Researcher: The target is an HTH arsR-type domain-containing protein from Bacteria.
Target sequence: MATNAKYWTALGDPTRRTIFELLVDRPSSVSGLANVLPVTRPAVSQHLKVLKDAGLVADTRSGKERIYRIDPDGLAAFRAEIDQFWVKTLAAYTQIVEQPTEDET
Starting minibinder sequence: SKKKRKEVKKKVKIMLIIIKEFFKSGLMSAEEVEKFVKKAIEFIELVKEEEDEDDDDDEEDIEELKELLEELLRALR

A model of the two together, with the target as the first chain:
């Protein structure tokens, strides 16, 4: 089923969110992303691996380069998570505030 | 617990940022964002009712939630 924790982890980093937004606009290579970001090519590649492992981006080989793009299935899954966000979040918060003192200090 | 409440509020903060970014990128419509905002307002009101305004950490979380919500509302305009 859904890898909900992966989406939050993958998009919790501001640099990874910027990379994700750039890929929404157009597919890009590591070099293309590094040219417009204040991060090194190895750092961009590492961020892309996290996004790919979460299912949010995919890559294909085009000549000598790998071109990364949004994975439509991953985006659809994340949008479904947005639709369920409030049901889950309100339930979790309500459970926490309705419980008497917990021993989790 | 305070730690568990803080983690839930942190998730809401991150989602508000993501929703704003998705709207600016054309991934979500204004209508979809408005629905999300209505629920965010309900959440913030619940937090204000359940948490102690005298606690500096809880007050800071509420102010950050309000700030992020205002940024999203400004983006809708």

Modeller: Everything said here about structure and binding comes from computation, not from measurement.

Researcher: Suppose V8A + I17D + V47M + E50I were present. Would this candidate be a poorer predicted binder than the parent sequence?

Modeller: Yes, a poorer one by prediction, so the parent sequence stays as it is. Positions 8 and 17 lie on the binder's helix 1, and 47 and 50 on its helix 2. V8 rests against the target's Y93; A8 leaves only a faint touch there and on T89. D17 gains a salt bridge with the target's R17, where I17 has little contact. M47 keeps V47's hold on Y93, while I50 keeps E50's contact with Y93 but drops V97. One possible reason is that the smaller alanine fills less space beside Y93, and the new salt bridge doesn't make up for the losses. The four mutations arrive together, so none can be blamed alone.

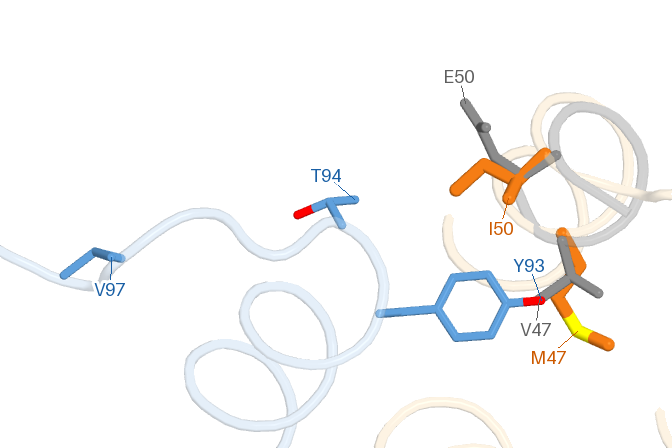
Close-up of E50I and V47M, with the old side chains gray, the new ones orange, and the target's Y93, T94 and V97 blue. Only one of the repeated predictions is pictured each time, with dashes for its possible hydrogen bonds; only those that persist from model to model count as bonds in the text.

Researcher: Is F22Y + L27I tolerated without loss of predicted affinity?

Modeller: No, the model expects affinity to drop, and the parent sequence is kept. F22, on helix 1, sits among the target's F20, L75, F78 and I82. Y22 holds F20 and F78 and reaches L11, but loses L75 and I82. L27, in the loop between the helices, touches V24 and L75, and its backbone hydrogen-bonds to R79. I27 keeps all of that and adds F20. The likelier weak point is therefore Y22, perhaps because its polar hydroxyl suits a greasy pocket poorly, though the pair isn't separated.

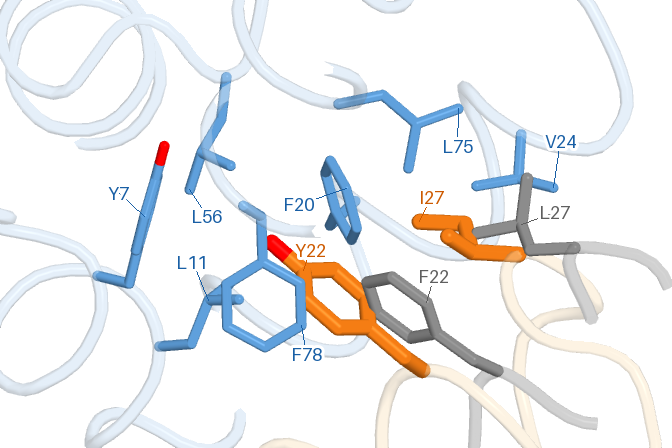
Close-up of F22Y and L27I, with the target's Y7, L11, F20, V24, L56, L75 and F78 drawn.

Researcher: Characterise the predicted effect of K11E + I14Y + F36L + K39R.

Modeller: Unfavourable: predicted binding suffers, and the candidate is set aside. On helix 1, E11 lies against the target's W8 and F85, which K11 only grazes, and Y14 keeps I14's contact with W8 while adding G12. On helix 2, L36 holds I82 but gives up the F85 and W86 contacts of F36, and R39 stays on W86 as K39 does. The binder's unchanged E21 also loses its salt bridge with the target's R17. A plausible factor is the charge reversal at position 11, since a positive group often sits well beside aromatic rings and a negative one doesn't. With four mutations at once, that remains a guess.

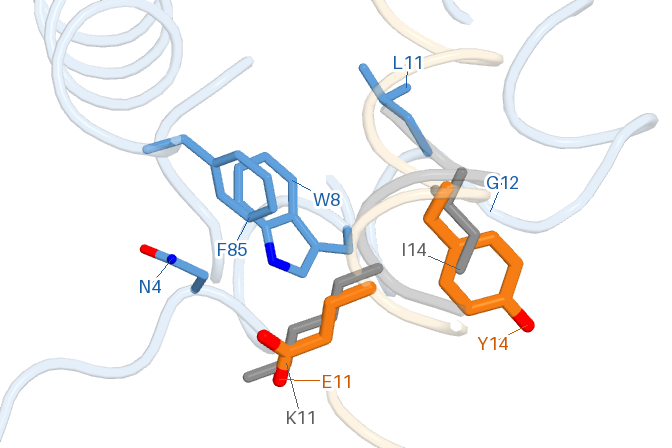
Close-up of K11E and I14Y, with the target's N4, W8, L11, G12 and F85 drawn.

Researcher: Does I18V + E21K + F36D + K39N tend to improve or spoil predicted binding?

Modeller: It tends to improve it, according to the prediction, and all four mutations enter the parent sequence. On helix 1, the binder's E21 pairs with the target's R17 but also sits near the target's own E21, a like charge. K21 instead forms a salt bridge with D25 and rests on E21 and V24. V18 has only light contact with L11, R17, F20 and F78, where I18 leans on F78. On helix 2, D36 gives up F36's greasy contacts with I82 and F85, yet gains a salt bridge with R79 and a hydrogen bond to W86, despite sitting near the acidic D83. N39 keeps W86 and adds L90. Better charge matching at 21 and 36 may account for the gain, but the four aren't tested apart.

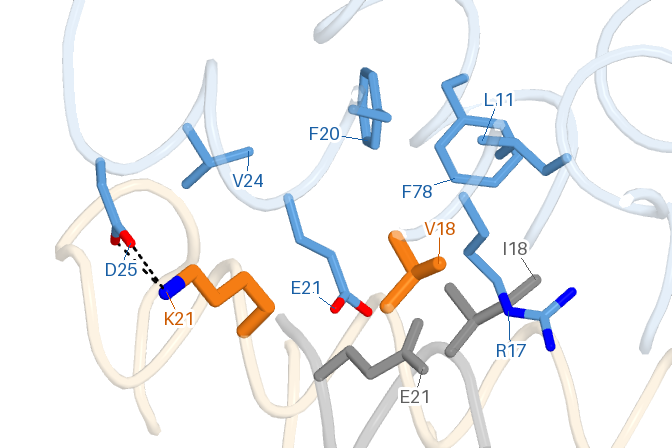
Close-up of E21K and I18V, with the target's L11, R17, F20, E21, V24, D25 and F78 drawn.

Researcher: Evaluate the effect of K11R + F22L on predicted affinity.

Modeller: Predicted affinity increases, and both mutations are carried forward. R11 keeps K11's positive charge and its place against the target's W8 and F85. L22 keeps F20, V24 and L75 but no longer reaches F78. Elsewhere, I14 regains W8, I17 now touches the target's R17, and F43 regains W86, while I19 lets go of I82. Perhaps the slimmer leucine lets helix 1 settle more comfortably; the contacts alone don't settle it, nor do they divide the credit.

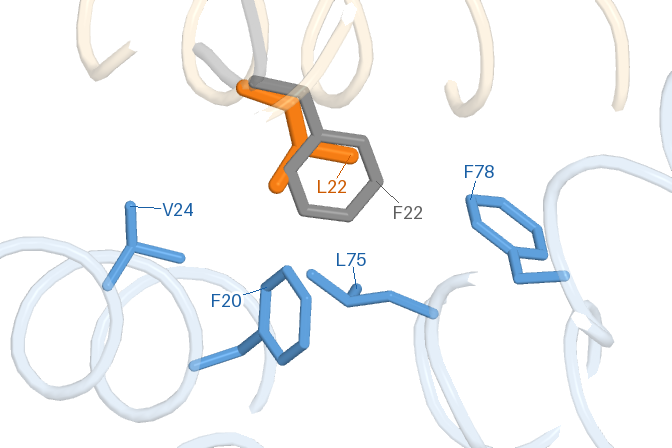
Close-up of F22L, with the target's F20, V24, L75 and F78 drawn.

Researcher: Would the I17V + D36E + F43Y + E50R candidate outcompete the parent sequence in the predictions?

Modeller: Plausibly not; the two look evenly matched by prediction, so the parent sequence is unchanged. On helix 1, V17 has a looser hold on the target's R17 than I17. The other three are on helix 2. E36 keeps the hydrogen bond to W86 and the nearby D83, but loses D36's salt bridge with R79. Y43 stays on W86, T89 and Y93 without F43's contact with L90, and R50 adds V97 to E50's contact with Y93. Small gains and losses may simply cancel, which would also hide any single good or bad mutation.

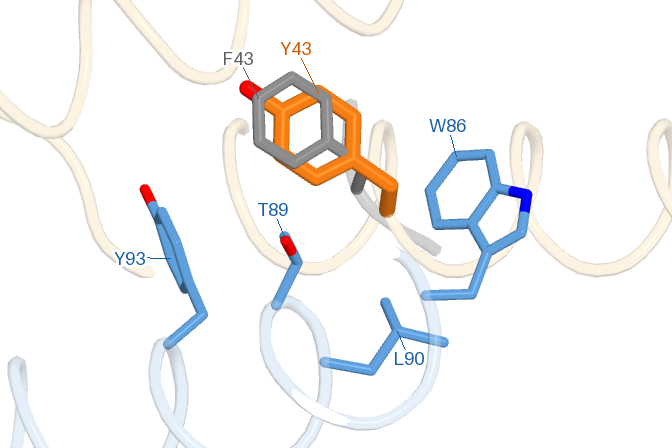
Close-up of F43Y, with the target's W86, T89, L90 and Y93 drawn.

Researcher: Suppose R5K + E50T were present. Would the candidate become a poorer predicted binder?

Modeller: Yes, a poorer one by prediction, and neither mutation is kept. Near the start of helix 1, K5 retains R5's charge and its contact with the target's Y93, and adds I96. On helix 2, T50 swaps E50's contact with Y93 for one with V97. A tentative reading is that threonine, short and uncharged, is a weak stand-in for glutamate here. Because K5 comes along with it, the loss can't be pinned on position 50.

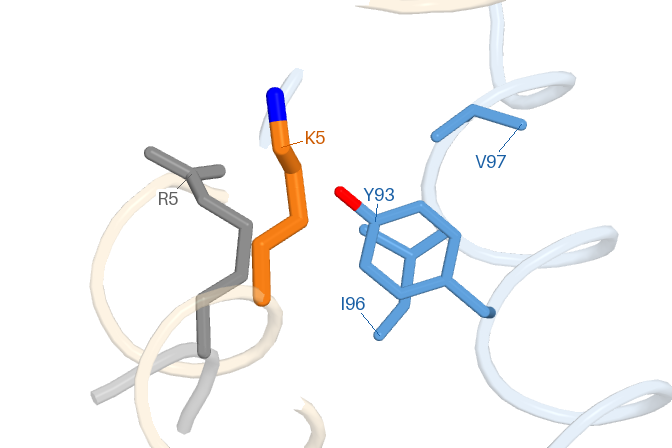
Close-up of R5K, with the target's Y93, I96 and V97 drawn.

Researcher: Is N39D + F43L tolerated without loss of predicted affinity?

Modeller: No, some affinity is predicted to be lost, and the parent sequence stands. Both positions are on helix 2. D39 keeps N39's contacts with the target's W86 and L90. L43 keeps all of F43's partners, W86, T89, L90 and Y93, and even adds F85. The contact list thus gives little warning of the drop. One inference is that leucine has no aromatic ring to set against W86 and Y93; the added negative charge at 39 could matter too.

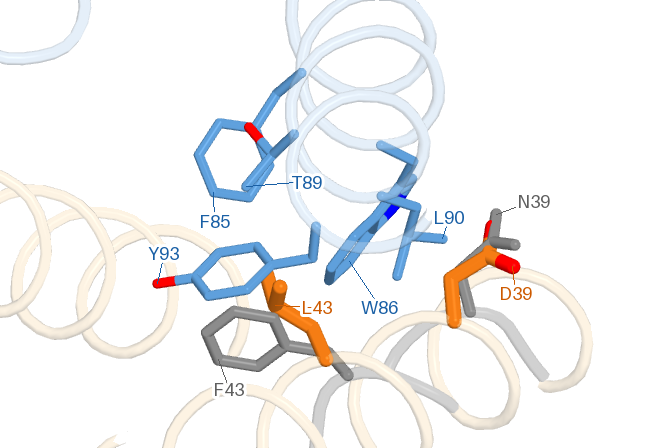
Close-up of F43L and N39D, with the target's F85, W86, T89, L90 and Y93 drawn.

Researcher: Characterise the predicted effect of R11L + N39L.

Modeller: Strongly unfavourable: predicted binding suffers badly, and the candidate is dropped. L11 on helix 1 still touches the target's W8 and F85, and L39 on helix 2 still touches W86 and L90, exactly the partners of R11 and N39. Among the neighbours, F43 loses W86 while D36 picks it up. Unchanged partners don't explain so large a fall. It may reflect the loss of R11's positive charge and N39's polar group, but the two can't be told apart.

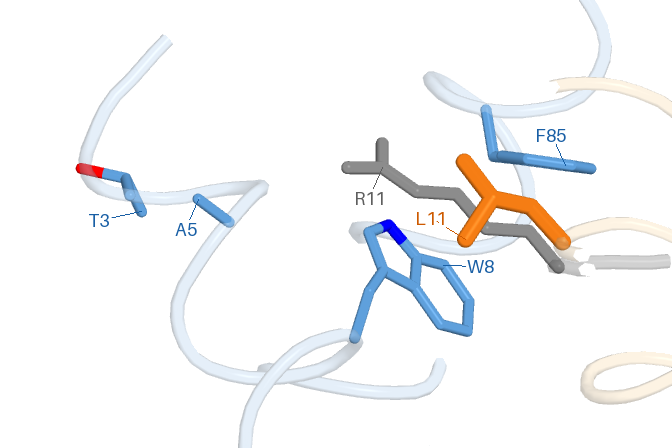
Close-up of R11L, with the target's T3, A5, W8 and F85 drawn.

Researcher: Does N39V + E50M tend to improve or spoil predicted binding?

Modeller: It tends to spoil it, and by a wide margin in the predictions, so the parent sequence is retained. On helix 2, V39 keeps W86 but loses the target's L90, which N39 reaches. M50 holds Y93 as E50 does and adds V97, so it gains greasy contact without any visible benefit. Valine's short, nonpolar side chain may be a poor replacement for asparagine, though the pairing leaves the share of each mutation open.

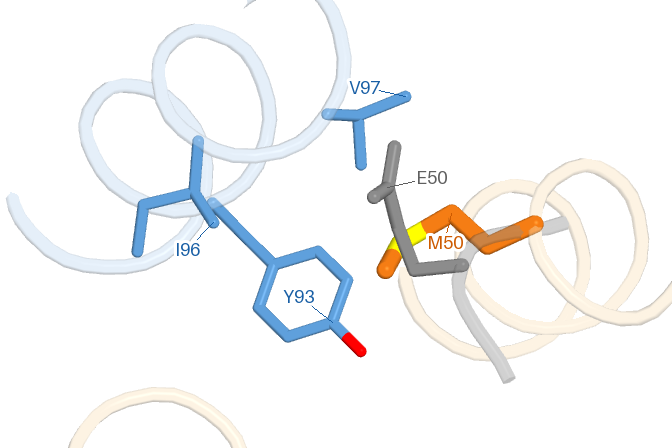
Close-up of E50M, with the target's Y93, I96 and V97 drawn.

Researcher: Evaluate the effect of K21A + N39K + A40I + L46F on predicted affinity.

Modeller: Predicted affinity decreases, and none of the four is adopted. On helix 1, A21 touches the target's F20, V24 and L75 but gives up K21's salt bridge with D25. On helix 2, K39 keeps W86 and loses L90, I40 stays on W86 like A40, and F46 spreads from Y93 onto T94, V97 and E98. The binder also shifts on the target, so contacts change for more than one reason. The lost salt bridge is a reasonable suspect, but the shift makes any single explanation shaky.

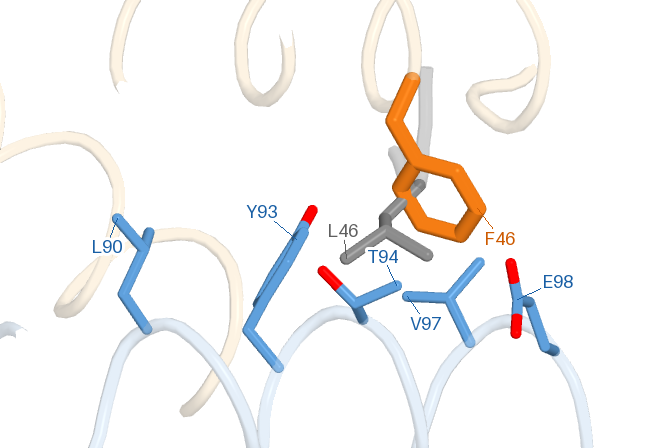
Close-up of L46F, with the target's L90, Y93, T94, V97 and E98 drawn.

Researcher: Would the I14V + K21Q candidate outcompete the parent sequence in the predictions?

Modeller: No, plausibly it would lose heavily, and the parent sequence remains. Both positions are on helix 1. V14 keeps I14's contact with the target's W8 but loses L11, in line with its smaller size. Q21 has no charge to pair with D25, so K21's salt bridge goes, leaving a slight touch on the target's E21. Each change removes something, and the lost charge pairing may weigh most, but the two aren't isolated.

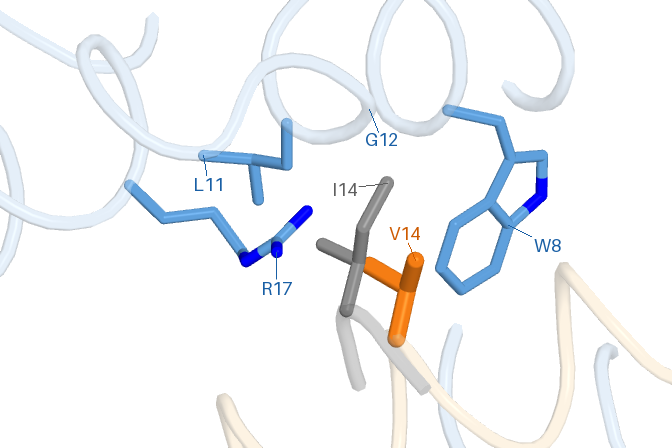
Close-up of I14V, with the target's W8, L11, G12 and R17 drawn.

Researcher: Suppose M15F + N39G were present. Would the candidate become a poorer predicted binder?

Modeller: Yes, a much poorer one by prediction, so it goes no further. On helix 1, F15 touches the same target residues as M15: W8, I82, F85 and W86. On helix 2, G39 has almost nothing left of N39's contacts with W86 and L90. Glycine has no side chain to offer and tends to loosen helices, which may contribute. The bulk of F15 in a crowded aromatic spot could matter as well.

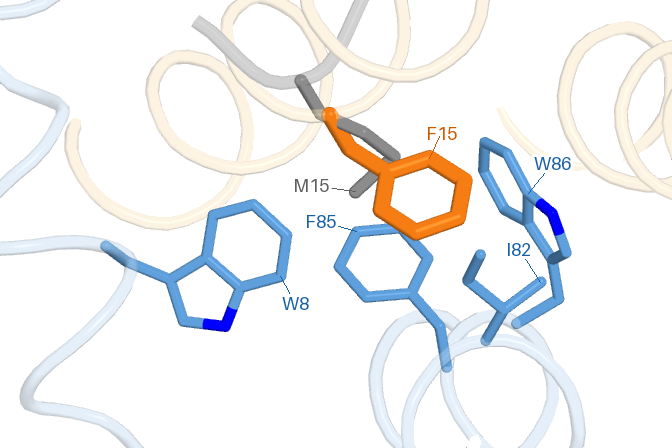
Close-up of M15F, with the target's W8, I82, F85 and W86 drawn.

Researcher: Is I14L + L22F tolerated without loss of predicted affinity?

Modeller: No, a large loss of affinity is predicted, and the parent sequence holds. On helix 1, L14 keeps W8 but not the target's L11, which I14 touches. F22 restores the starting residue at that position: it gains L11 and F78, keeps F20 and L75, and loses V24. More contacts for the larger ring don't bring a better prediction. The bulk may fit badly in the current arrangement, though the change at 14 could equally be at fault.

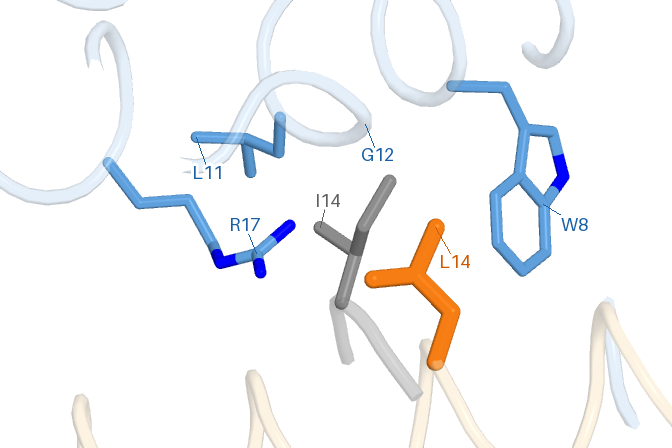
Close-up of I14L, with the target's W8, L11, G12 and R17 drawn.

Researcher: Characterise the predicted effect of R11P + N39Q.

Modeller: Strongly unfavourable: predicted binding falls far, and the parent sequence is unchanged. P11 still touches the target's W8 and F85, as R11 does, and Q39 keeps W86 but loses N39's contact with L90. F43 also loses W86. Proline commonly disrupts a helix and carries no positive charge, so it is a likely liability in the middle of helix 1. Q39 may add to the damage, and the pair isn't split.

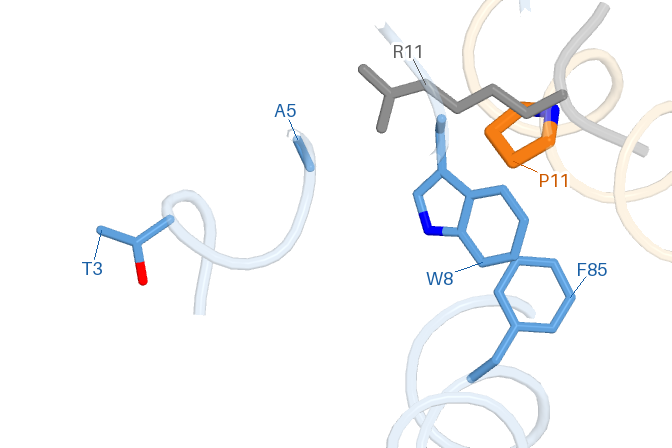
Close-up of R11P, with the target's T3, A5, W8 and F85 drawn.

Researcher: Does M15I + E32I tend to improve or spoil predicted binding?

Modeller: It tends to improve it, by prediction, and both mutations join the parent sequence. I15 on helix 1 keeps every target partner of M15: W8, I82, F85 and W86. I32, near the start of helix 2, still rests on R79, as E32 does in the current parent. E50 gains I96, while V8 loses T89 and L27 loses L75. The contacts barely distinguish the two sequences. A stiffer, compact isoleucine at 15 may suit the aromatic cluster, but that is an inference, and I32 shares in the result.

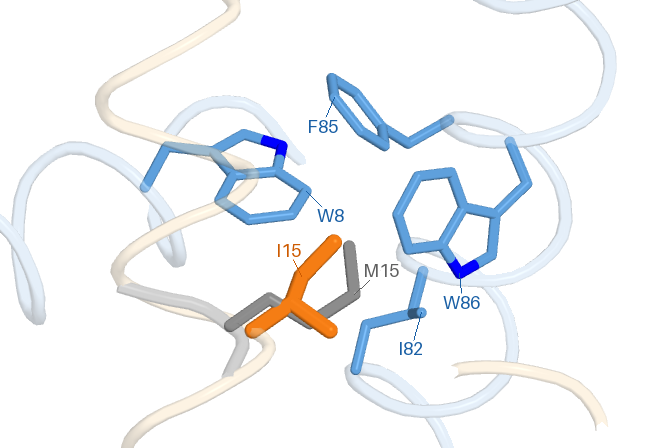
Close-up of M15I, with the target's W8, I82, F85 and W86 drawn.

Researcher: Evaluate the effect of K3Q + M28E on predicted affinity.

Modeller: No discernible effect on predicted affinity, so the parent sequence is left alone. Position 3, at the start of helix 1, has no lasting contact with the target as either K3 or Q3. In the loop, E28 forms a salt bridge with the target's R79, where M28 has only a faint touch. D36 already pairs with R79, so a second acid there may be largely redundant.

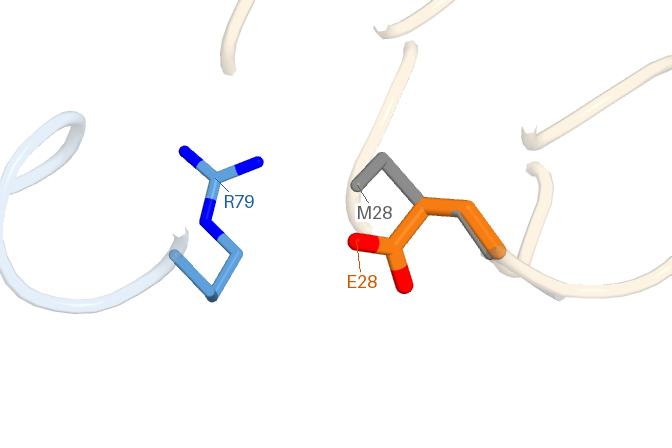
Close-up of M28E, with the target's R79 drawn.

Researcher: Would the I17K + M28E candidate outcompete the parent sequence in the predictions?

Modeller: Plausibly not; they look evenly matched by prediction, and the parent sequence stays. On helix 1, K17 replaces I17's contact with the target's R17 by a nearby like charge. In the loop, E28 again forms its salt bridge with R79. The unfavourable charge and the favourable one may offset each other, but the pair alone can't show that.

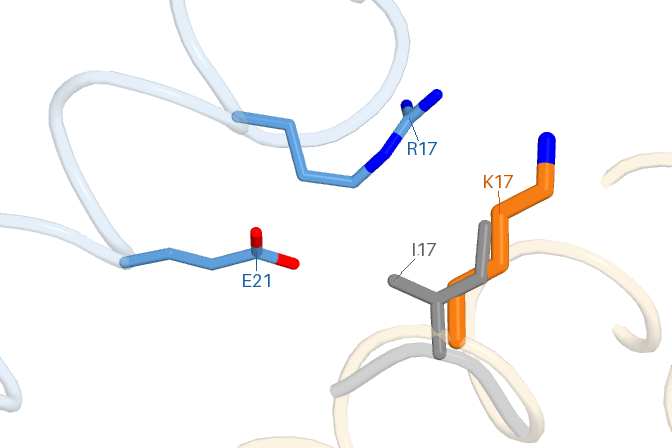
Close-up of I17K, with the target's R17 and E21 drawn.

Researcher: Suppose E42R + R77Q were present. Would the candidate become a poorer predicted binder?

Modeller: No, about as good as before by prediction, so there is no reason to replace the parent sequence. R42 on helix 2 rests on the target's L90 just as E42 does, despite the reversed charge. Position 77, at the far end of the chain, has no steady target contact with either residue. Unchanged contacts fit an unchanged prediction.

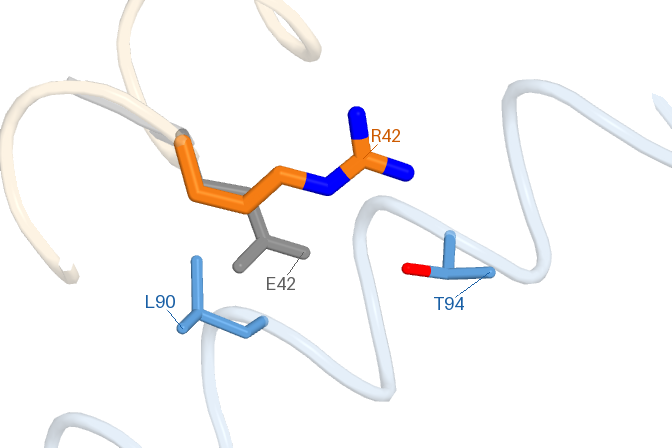
Close-up of E42R, with the target's L90 and T94 drawn.

Researcher: Which sequence is the overall best, and how does it compare with the start?

Modeller: It is the parent sequence carrying I18V + E21K + F36D + K39N, K11R + F22L and M15I + E32I. It is predicted to be a far better binder than the start, with a confidently modelled interface.
Final minibinder sequence: SKKKRKEVKKRVKIILIVIKKLFKSGLMSAEIVEKDVKNAIEFIELVKEEEDEDDDDDEEDIEELKELLEELLRALR

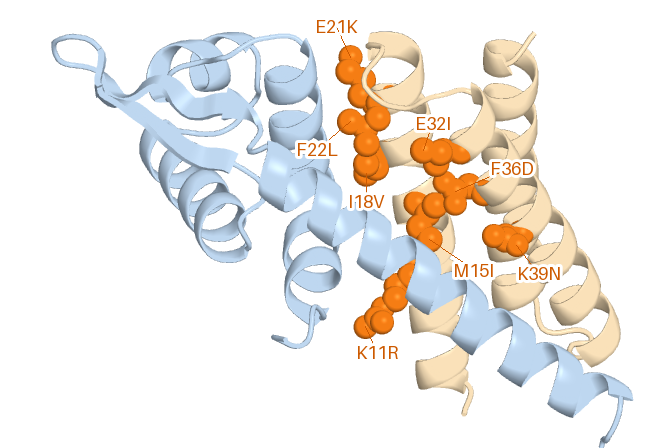
The whole final complex, with the target pale blue, the binder pale orange, and the side chains that differ from the start shown as orange spheres.

Researcher: What does this target want from a binder?

Modeller: The predictions favor two helices that combine a greasy core with a few well-placed charges. On helix 1, I14 and I15 cover the target's W8, L11, I82, F85 and W86. Valine, leucine and tyrosine at 14, and phenylalanine at 15, appear only in losing candidates. At 22, leucine against V24 and L75 looks preferable to phenylalanine or tyrosine.

Charge needs matching to its surroundings. Position 11 favors a positive side chain beside W8 and F85; glutamate, leucine and proline all come with losses. Position 21 favors lysine, which pairs with D25, over glutamate, alanine or glutamine. D36 pairs with R79, although glutamate there sits in an evenly matched candidate. Adding E28 near R79 brings no predicted gain in either trial.

On helix 2, F43, L46 and V47 line the side around T89, Y93, T94 and V97. Position 43 seems to want an aromatic ring: tyrosine appears in an even match, leucine in a loss. N39 meets W86 and L90, and every replacement tried for it falls in a losing candidate. At 50, charged residues fare better than isoleucine, threonine or methionine.

So avoid swapping polar residues for greasy ones merely to add contact, and avoid proline or glycine within the helices. Nearly all of these mutations are tested in company, so they are leanings to check one at a time, not settled rules.